The target here is an AbiEi family antitoxin domain-containing protein from a Verrucomicrobiota bacterium, part of a type IV toxin-antitoxin system, and the sequence shown may be just one domain of it. In such systems, the antitoxin keeps a toxin made by the same cell in check. The binder is a nanobody, a single antibody domain that makes contact mainly through three loops: CDR1, CDR2 and CDR3. Everything below, structures and binding outcomes alike, comes from a prediction model's view of the complex, and nothing has been measured in a lab.

The target's sequence: MTLLKKSALKNQTRLFTVASSQGGYFTAKQAENAGFIRTNHAYHVRVGNWERQHPGIFRLAYYPFPSRSDLILWSLWSRDHNDVPRGIYSHQSALSIYDLSNLMPSKLHMTVPWKFRKGSKIPPVLRLHFSDLQPSEIEERDGYQVTRPMKTILDLIEAKEISNGQVSQALHEARTRGLVTEKEIQKNHIQLAPFLF

The starting nanobody: QVQLVESGGGLAKPGGSLRLSCVATGTFIKILVMGWYRQAPGKDRELVAEITKGGTTTYADSVKGRFTISRDDAKNAVYLQMSDLKSEDTAVYYCNIHLVLEEDGPLYGKDYWGQGTRVTVSS

Here is the predicted structure of the unmutated complex.
């Protein structure tokens, strides 16, 4: 195997490793770090090796789509200039992720830091909320993050974007399924009291 | 399109107090973060205090317990109450505001800076 062919195989292996942890998705910067220079990215799309999903975001062609691949895509969209995702799914979208509601929100609810910046238009599919979330309020998932169930309930109480009955139903379901503990409920009793019936 | 009007600086004696004000005017949707930075002669600009729309405050260690930041969203204003002033607090103080101009626009989240107001603390 020539040095050129050996180098190309190494680059492809690095890219596959990154993409396989992200549902087949990767960023232009991740491709560059794997050894794919930027002037060649359009070539890989043109010849069918990659599929462009959003400006600066690609997928490996023919990679199987996971369920809720949309959550991976928009998490990558939320990346800062260091290529670190900053968006955390929350509110109505977190309820859907935990199966705590039959609501069908028209947008993906995402919480970003207060100083969040993007140099491009916010995708119409997103509804942004602002908070500097604590690590203890965040759950890791495959390729994205979501607020933990208690934080999700508390956010919905504060936002008042769904009915009190819908909040109470989600809280009861979360309690019954063990997604929130009795200790957590007691700790937040003042805020939760109107919804505990 | 956005203008910041600062006031309240001046001369103070050690142990004294000053209150800085900054009012944002212009066309924008909402203000996410408001704050104060300062720059002493020959030094880099540093954060003094900031406050989010949600009410969370951050202070530089050198001013904790002496300075208090607050905001009035009805007036689009941020205030810095400075107490127990020290010579080390001598600097030009800059208002900084991070805001949303347009929800549908090409940019989301922009920083604006005031022209600065001088605070001098000398015995």
């Amino acid at each position: 195997m020539t040095l050129l062919k050996k180098s190309a195989l190494k680059n492809q292996t690095r890219l596959f490793t990154v993409a396989s942890s992200q549902g087949g998705y990767f960023t232009a910067k991740q491709a560059e770090n794997a050894g794919f220079i930027r002037t060649n990215h359009a070539y890989h799309v043109r010849v069918g090796n990659w599929e462009r999903q959003h400006p600066g975001i690609f997928r490996l062609a023919y990679y199987p789509f996971p369920s809720r691949s949309d959550l991976i895509l928009w998490s990558l969209w939320s990346r800062d200039h260091n290529d670190v995702p900053r968006g955390i799914y929350s509110h109505q979208s977190a309820l859907s992720i935990y199966d705590l509601s039959n609501l069908m929100p028209s947008k993906l609810h995402m919480t970003v830091p207060w100083k969040f910046r993007k140099g491009s238009k916010i995708p119409p599919v997103l509804r942004l909320h602002f908070s500097d979330l604590q690590p203890s309020e965040i759950e890791e998932r495959d390729g994205y993050q979501v607020t933990r169930p208690m934080k999700t309930i508390l956010d919905l109480i504060e936002a008042k974007e769904i009915s009190n009955g819908q909040v109470s139903q989600a809280l009861h379901e979360a309690r019954t399924r063990g997604l929130v503990t009795e200790k957590e409920i007691q700790k937040n009793h003042i805020q939760l009291a109107p919804f505990l019936f | 399109q956005v203008q910041l009007v600062e006031s309240g600086g001046g001369l103070a004696k050690p142990g004294g107090s000053l209150r800085l004000s900054c009012v944002a005017t212009g066309t924008f949707i909402k203000i996410l973060v408001m704050g104060w930075y300062r720059q002493a002669p020959g030094k880099d600009r540093e954060l003094v205090a900031e406050i989010t729309k949600g009410g969370t405050t951050t202070y530089a260690d050198s001013v904790k317990g002496r300075f208090t930041i607050s905001r009035d969203d009805a007036k689009n204003a941020v205030y810095l109450q400075m107490s127990d002033l020290k010579s080390e607090d001598t600097a030009v103080y800059y208002c900084n505001i991070h805001l949303v101009l347009e929800e549908d626009g090409p940019l989301y989240g922009k920083d604006y800076w005031g022209q600065g107001t001088r605070v001098t603390v000398s015995s």

Residues in both chains are counted straight along the sequence shown, not by an antibody numbering scheme.

The site on the target mixes grease and positive charge. One loop carries Trp114, Lys115, Phe116, Arg117 and Lys118, and a nearby stretch holds Ser120, Lys121 and Ile122. Strand residues Leu128 and Phe130 add a hydrophobic patch, with Asp132 close by. In the starting model, the nanobody's Leu32 and Val33 (CDR1) and Thr52 and Lys53 (CDR2) gather around the target's Trp114. Glu50 (CDR2) forms a salt bridge with Lys115, and Asp111 (CDR3) forms another with Arg117. Also in CDR3, His98 lies against Lys115 and Arg117 and hydrogen-bonds to the backbone of Phe116, while Tyr108 covers Ile122, Leu128 and Phe130. Each candidate below changes one or two binder residues in the best design so far, which we call the parent.

What does Gly55Arg + His98Arg do to the nanobody's binding? Binding is predicted to become much weaker, so the parent stays. Gly55, in CDR2, has no steady contact with the target, whereas His98 in CDR3 touches Lys115 and Arg117 and bonds to the Phe116 backbone. With both arginines in place, the model finds no placement it trusts. A likely reason is charge: the edits bring two more positive groups to a site already rich in lysine and arginine. The pair was tried together, so the blame can't be divided.

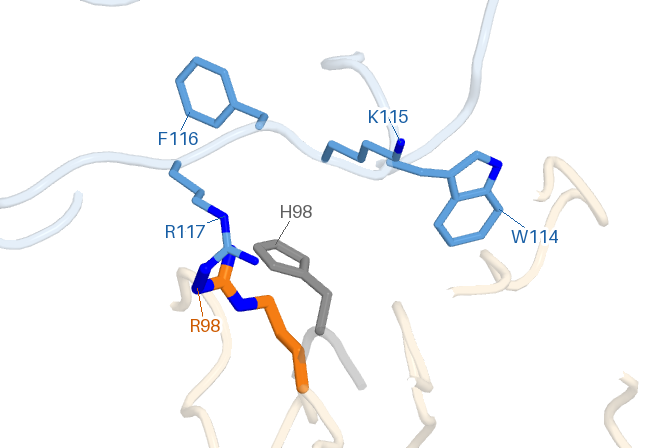
Close-up of His98Arg, with the old side chain in gray, the new one in orange, and the target's Trp114, Lys115, Phe116 and Arg117 in blue. Here and below, any dashes link polar atoms that lie close in one sampled model; the text goes by what most predictions agree on, which may be fewer bonds.

What impact does Leu32Phe have on binding strength? Predicted strength drops sharply, and the parent is kept. Leu32 sits in CDR1, where it rests against the target's Trp114 and Phe130. Phenylalanine is also hydrophobic, so greasiness alone doesn't secure this position. The ring is larger than leucine's side chain and may not fit the space, though with no reliable pose for the variant, that remains a guess.

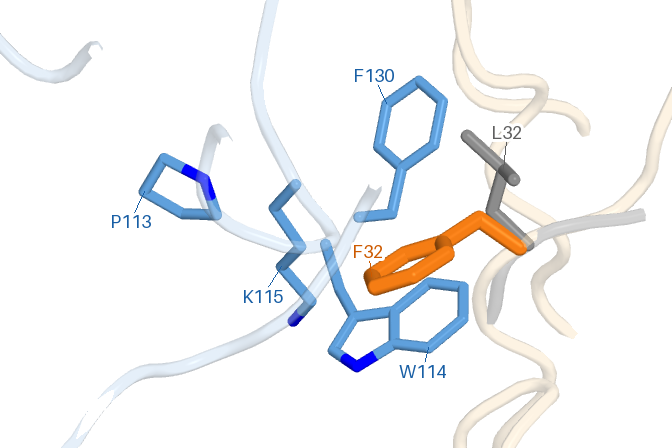
Leu32Phe laid onto the earlier design's pose, near the target's Pro113, Trp114, Lys115 and Phe130.

How does Val33Asp + Lys53Arg compare with the parent? It probably falls far short of it, so neither edit is carried forward. Val33 (CDR1) touches Trp114 and Lys115, and Lys53 (CDR2) lies against Trp114. The variant has no dependable predicted pose, so its new contacts can't be read. Aspartate could in principle attract Lys115, but it also puts a charge where a small hydrophobic group had met Trp114, which may cost more than it gains. Lys53Arg keeps the positive charge, and its own share is unknown.

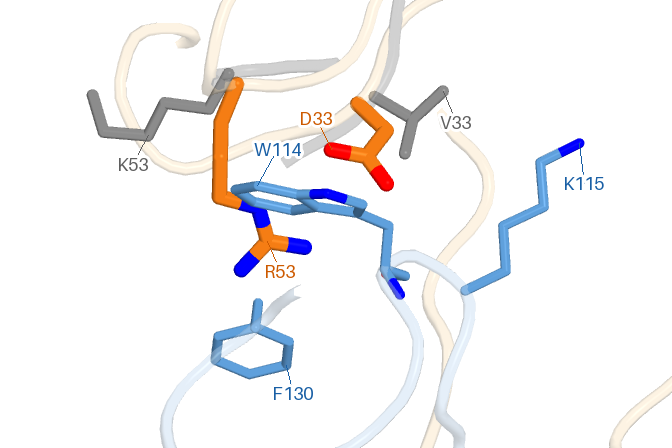
Val33Asp and Lys53Arg laid onto the earlier design's pose, with the target's Trp114, Lys115 and Phe130.

If we swap in His98Ile + Tyr108Glu, does the nanobody hold the target any differently? Yes, it is predicted to lose much of its hold, and the parent remains. Both residues are in CDR3. Isoleucine can't replace the side-chain hydrogen bond that His98 makes to the Phe116 backbone. Glutamate, meanwhile, would set a negative charge where Tyr108 had covered the greasy trio of Ile122, Leu128 and Phe130. Either loss could plausibly hurt, but the model gives no firm pose and the edits came as a pair.

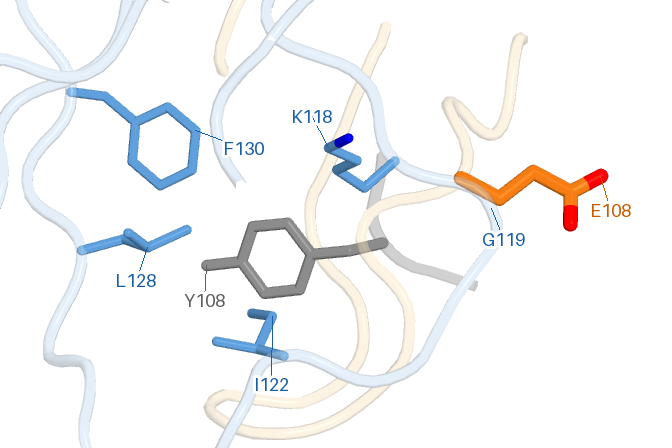
Close-up of Tyr108Glu beside the target's Lys118, Gly119, Ile122, Leu128 and Phe130.

What follows for binding from Lys30Ile + Lys53Gly? Binding is predicted to become stronger, and both edits carry forward into a new parent. In CDR1, Lys30 had only grazed Phe130, and Ile30 now grazes Trp114. In CDR2, Gly53 keeps just a light touch on Trp114, where Lys53 had lain against it. Elsewhere, His98 gives up its bond to the Phe116 backbone and bonds to Arg117 instead. The contact list doesn't grow, so it doesn't explain the gain. One possibility is that shedding two positive charges helps beside such a basic surface.

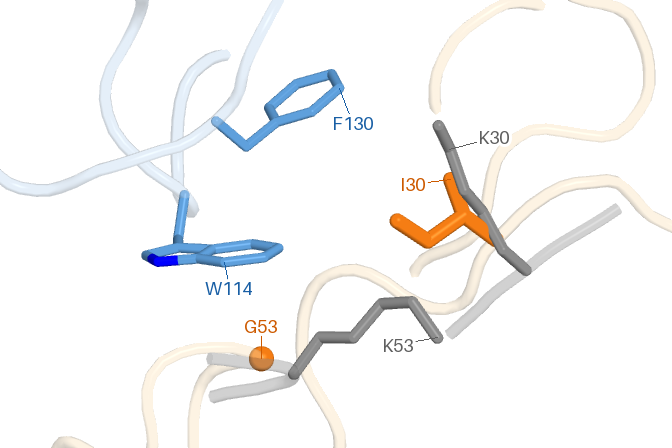
Close-up of Lys53Gly and Lys30Ile near the target's Trp114 and Phe130.

What is the impact of Leu32Val + His98Asp on binding strength? A large decrease is predicted, and the parent is unchanged. Leu32 still spans Trp114 and Phe130 in the parent, and valine is shorter, so it may cover them less well. His98 now meets Arg117, where aspartate should be attractive on charge alone. Even so, the model has no confidence in where this variant sits, and the two effects can't be separated.

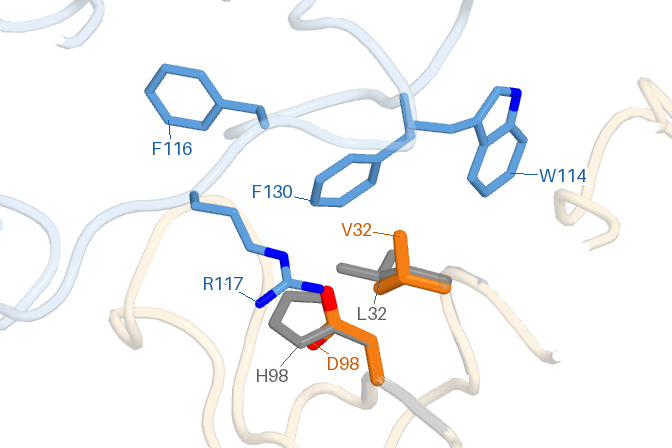
His98Asp and Leu32Val laid onto the earlier design's pose, with the target's Trp114, Phe116, Arg117 and Phe130.

How does Gly54Asn measure up against the parent? It probably performs far worse, and the parent stays. Gly54 is a CDR2 residue that makes only slight contact with Trp114, yet this single edit is enough to leave the model without a trustworthy pose. Asparagine adds a polar side chain where there was none, and there may simply be no room for it next to the tryptophan.

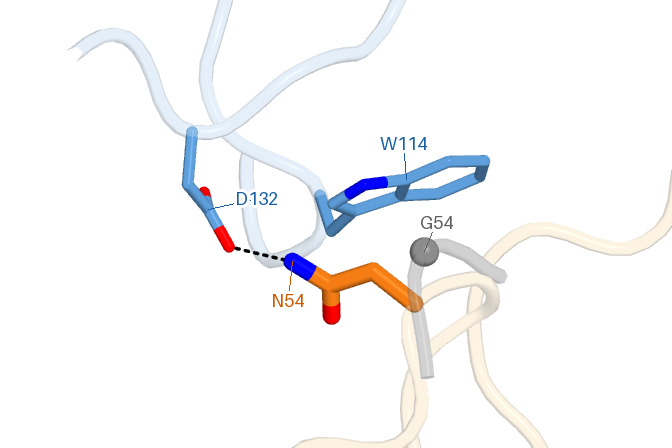
Close-up of Gly54Asn near the target's Trp114 and Asp132.

With Asp111Tyr in place, does the nanobody grip the target differently? Yes, its grip is predicted to loosen, plainly though not drastically, so the parent is kept. Asp111, in CDR3, forms a salt bridge with Arg117. Tyr111 still hydrogen-bonds to that arginine but brings no negative charge. Ile30 gains contact with Trp114 and Leu107 with Ile122, but Tyr108 comes away from Ile122, Leu128 and Phe130. The lost charge pairing and the lost hydrophobic cover both fit the weaker prediction.

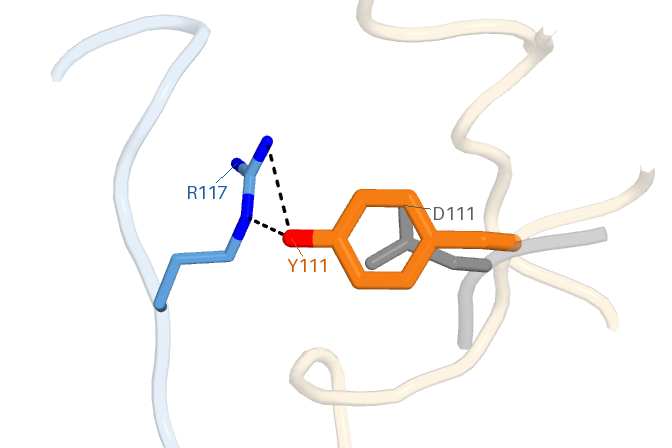
Close-up of Asp111Tyr beside the target's Arg117.

What consequence does Pro106Gly have for binding? Binding is predicted to become much stronger, and the edit joins the parent. Position 106, in CDR3, matters little for direct contact: proline brushed Gly119 and Lys121, and glycine brushes only Lys121. The changes are around it. Leu107 gains a backbone-to-backbone hydrogen bond with Ile122, Ile30 settles against Trp114, and Thr52 reaches Lys115. In exchange, His98 loses its hydrogen bond to Arg117, and Tyr108 leaves Ile122 and Leu128. Glycine has no side chain and is less rigid than proline, which may let the loop settle into a better position.

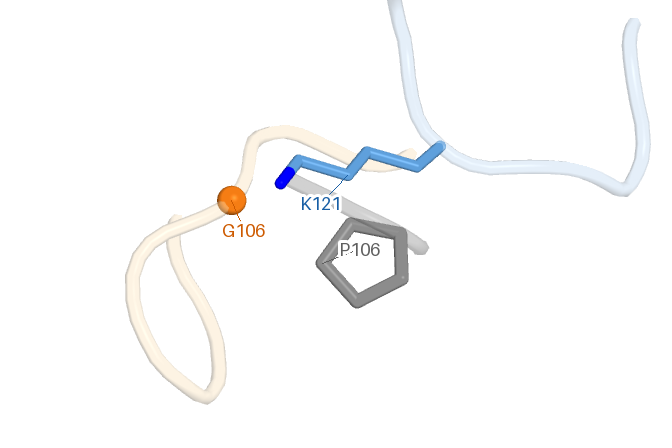
Close-up of Pro106Gly near the target's Lys121, with the old binder laid onto the new pose.

How does Leu32His + His98Tyr affect binding strength? Predicted strength falls steeply, and the parent holds its place. Histidine at 32 is more polar than the leucine that sat between Trp114 and Phe130, a poor trade on a greasy surface. Tyrosine at 98 is bulkier than the histidine resting on Arg117. Either change might be responsible, and without a credible pose there are no new contacts to help decide.

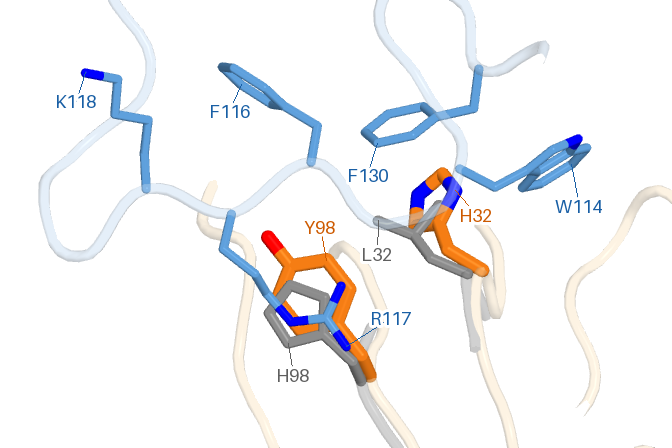
Close-up of Leu32His and His98Tyr with the target's Trp114, Phe116, Arg117, Lys118 and Phe130.

Does Gly54His + Tyr108Phe match up to the parent? Probably not; it is expected to do much worse, and neither edit is kept. The contacts don't show why. His54 actually gains contact with Trp114, where Gly54 had only a light touch, and Phe108 stays against Ser120 and Lys121 just as Tyr108 did. Phenylalanine lacks tyrosine's polar hydroxyl, which might matter beside those two polar residues, but the pairing leaves this open.

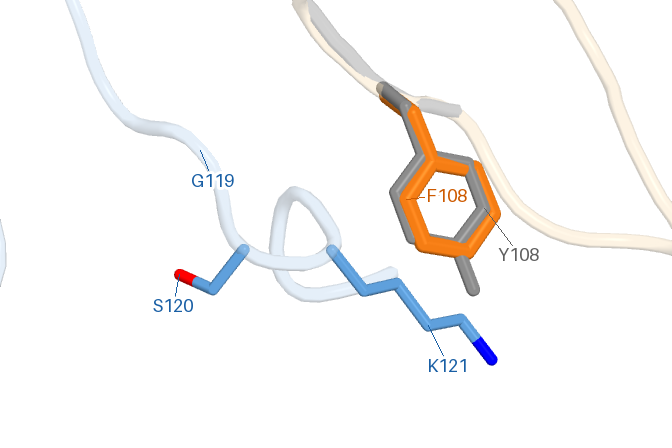
Close-up of Tyr108Phe beside the target's Gly119, Ser120 and Lys121.

If His98Asp + Leu107Tyr goes in, does the nanobody keep its hold? No, it is predicted to lose most of it, so the parent continues. This is a useful puzzle, because Asp98 does form a salt bridge with Arg117, and Tyr107 keeps both the backbone hydrogen bond and the side-chain contact with Ile122. Val100 even picks up Phe130. The visible losses are Thr52's contact with Lys115 and Tyr108's with Ser120, which seem too small to account for the drop. An added salt bridge, then, is no guarantee of a better prediction.

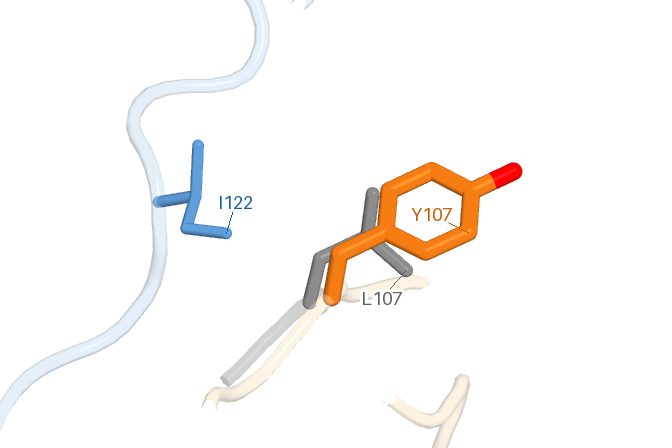
Close-up of Leu107Tyr beside the target's Ile122.

What does Gly54Leu + His98Asp do to binding? It is predicted to become far weaker, and the parent remains. Leucine is hydrophobic, so it might seem a natural partner for Trp114, but like the other side chains tried at 54, it takes up space that glycine leaves free. Aspartate again replaces the histidine near Arg117. The model can't place this variant reliably, and the edits can't be told apart.

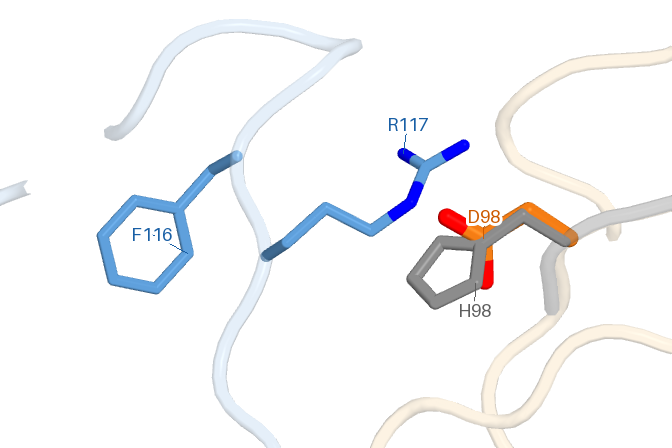
His98Asp laid onto the earlier design's pose, with the target's Phe116 and Arg117.

What impact does Glu50Asp + Gly109Phe have on binding strength? An increase is predicted, and both edits carry forward into a new parent. In CDR2, Asp50 is shorter than glutamate but keeps the salt bridge with Lys115. In CDR3, Gly109 had only skimmed Lys118, while Phe109 reaches Phe116, Arg117, Lys118, Ile122, Leu128 and Phe130. Val33 also regains Trp114, and His98 regains its bond to the Phe116 backbone, though Ile30 leaves Trp114 and Thr52 leaves Lys115. The broad new aromatic contact is the likeliest source of the gain, but Glu50Asp was never tested alone.

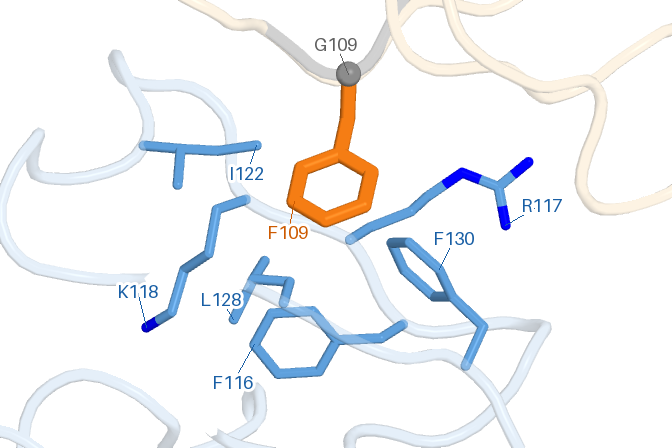
Close-up of Gly109Phe among the target's Phe116, Arg117, Lys118, Ile122, Leu128 and Phe130.

How does Leu107Ile compare with the parent? It probably performs about the same, so the parent is left as it is. Ile107 keeps the backbone hydrogen bond with Ile122 but loses the side-chain contact. The two side chains are equally hydrophobic in character and the same size, differing only in where they branch, which fits so small an effect.

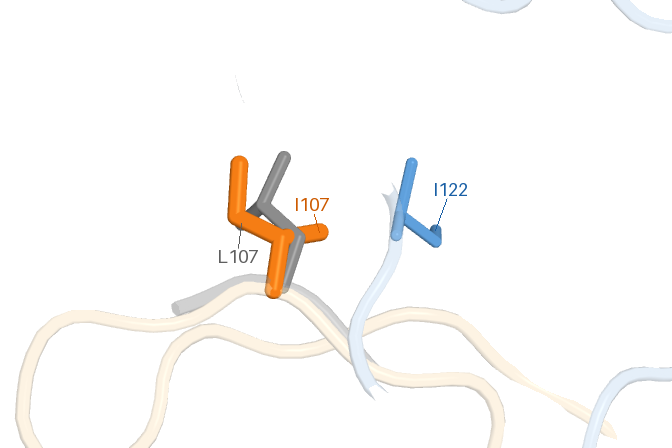
Close-up of Leu107Ile beside the target's Ile122.

The best design overall is therefore the parent that Leu107Ile was measured against. It carries Lys30Ile, Glu50Asp, Lys53Gly, Pro106Gly and Gly109Phe, and is predicted to bind far more strongly than the starting nanobody.

Its sequence: QVQLVESGGGLAKPGGSLRLSCVATGTFIIILVMGWYRQAPGKDRELVADITGGGTTTYADSVKGRFTISRDDAKNAVYLQMSDLKSEDTAVYYCNIHLVLEEDGGLYFKDYWGQGTRVTVSS

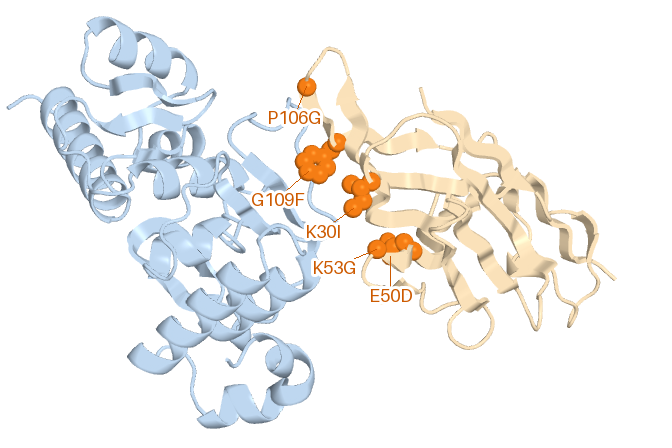
The whole complex, with the target in pale blue, the binder in pale orange, and the side chains that differ from the start as orange spheres.

What does this target want from a binder? The predictions favor a hydrophobic side chain of leucine's size at 32, between Trp114 and Phe130. Phenylalanine fared badly there by itself, and valine and histidine fared badly in pairs. Val33 belongs to the same greasy contact and is best left uncharged, though aspartate was tried only alongside another edit.

Negative charge suits two places: position 50, facing Lys115, and position 111, facing Arg117, where tyrosine's hydrogen bond was a weaker substitute. It isn't welcome everywhere near the basic loop. Every candidate that replaced His98 did much worse, whether with arginine, isoleucine, aspartate or tyrosine, although always with a second edit.

In CDR3, the predictions favor glycine at 106, the clearest single gain, and a broad aromatic at 109 to cover the patch around Ile122, Leu128 and Phe130. Leucine or isoleucine serves at 107, and tyrosine is the safer choice at 108. In CDR2, glycine looks best at 54, since every side chain tried there went with a much weaker prediction, and asparagine did so alone.

Finally, be wary of adding positive charge to a surface that already has plenty. The double arginine candidate did poorly, and removing the lysines at 30 and 53 went with a gain, though neither result isolates a single residue.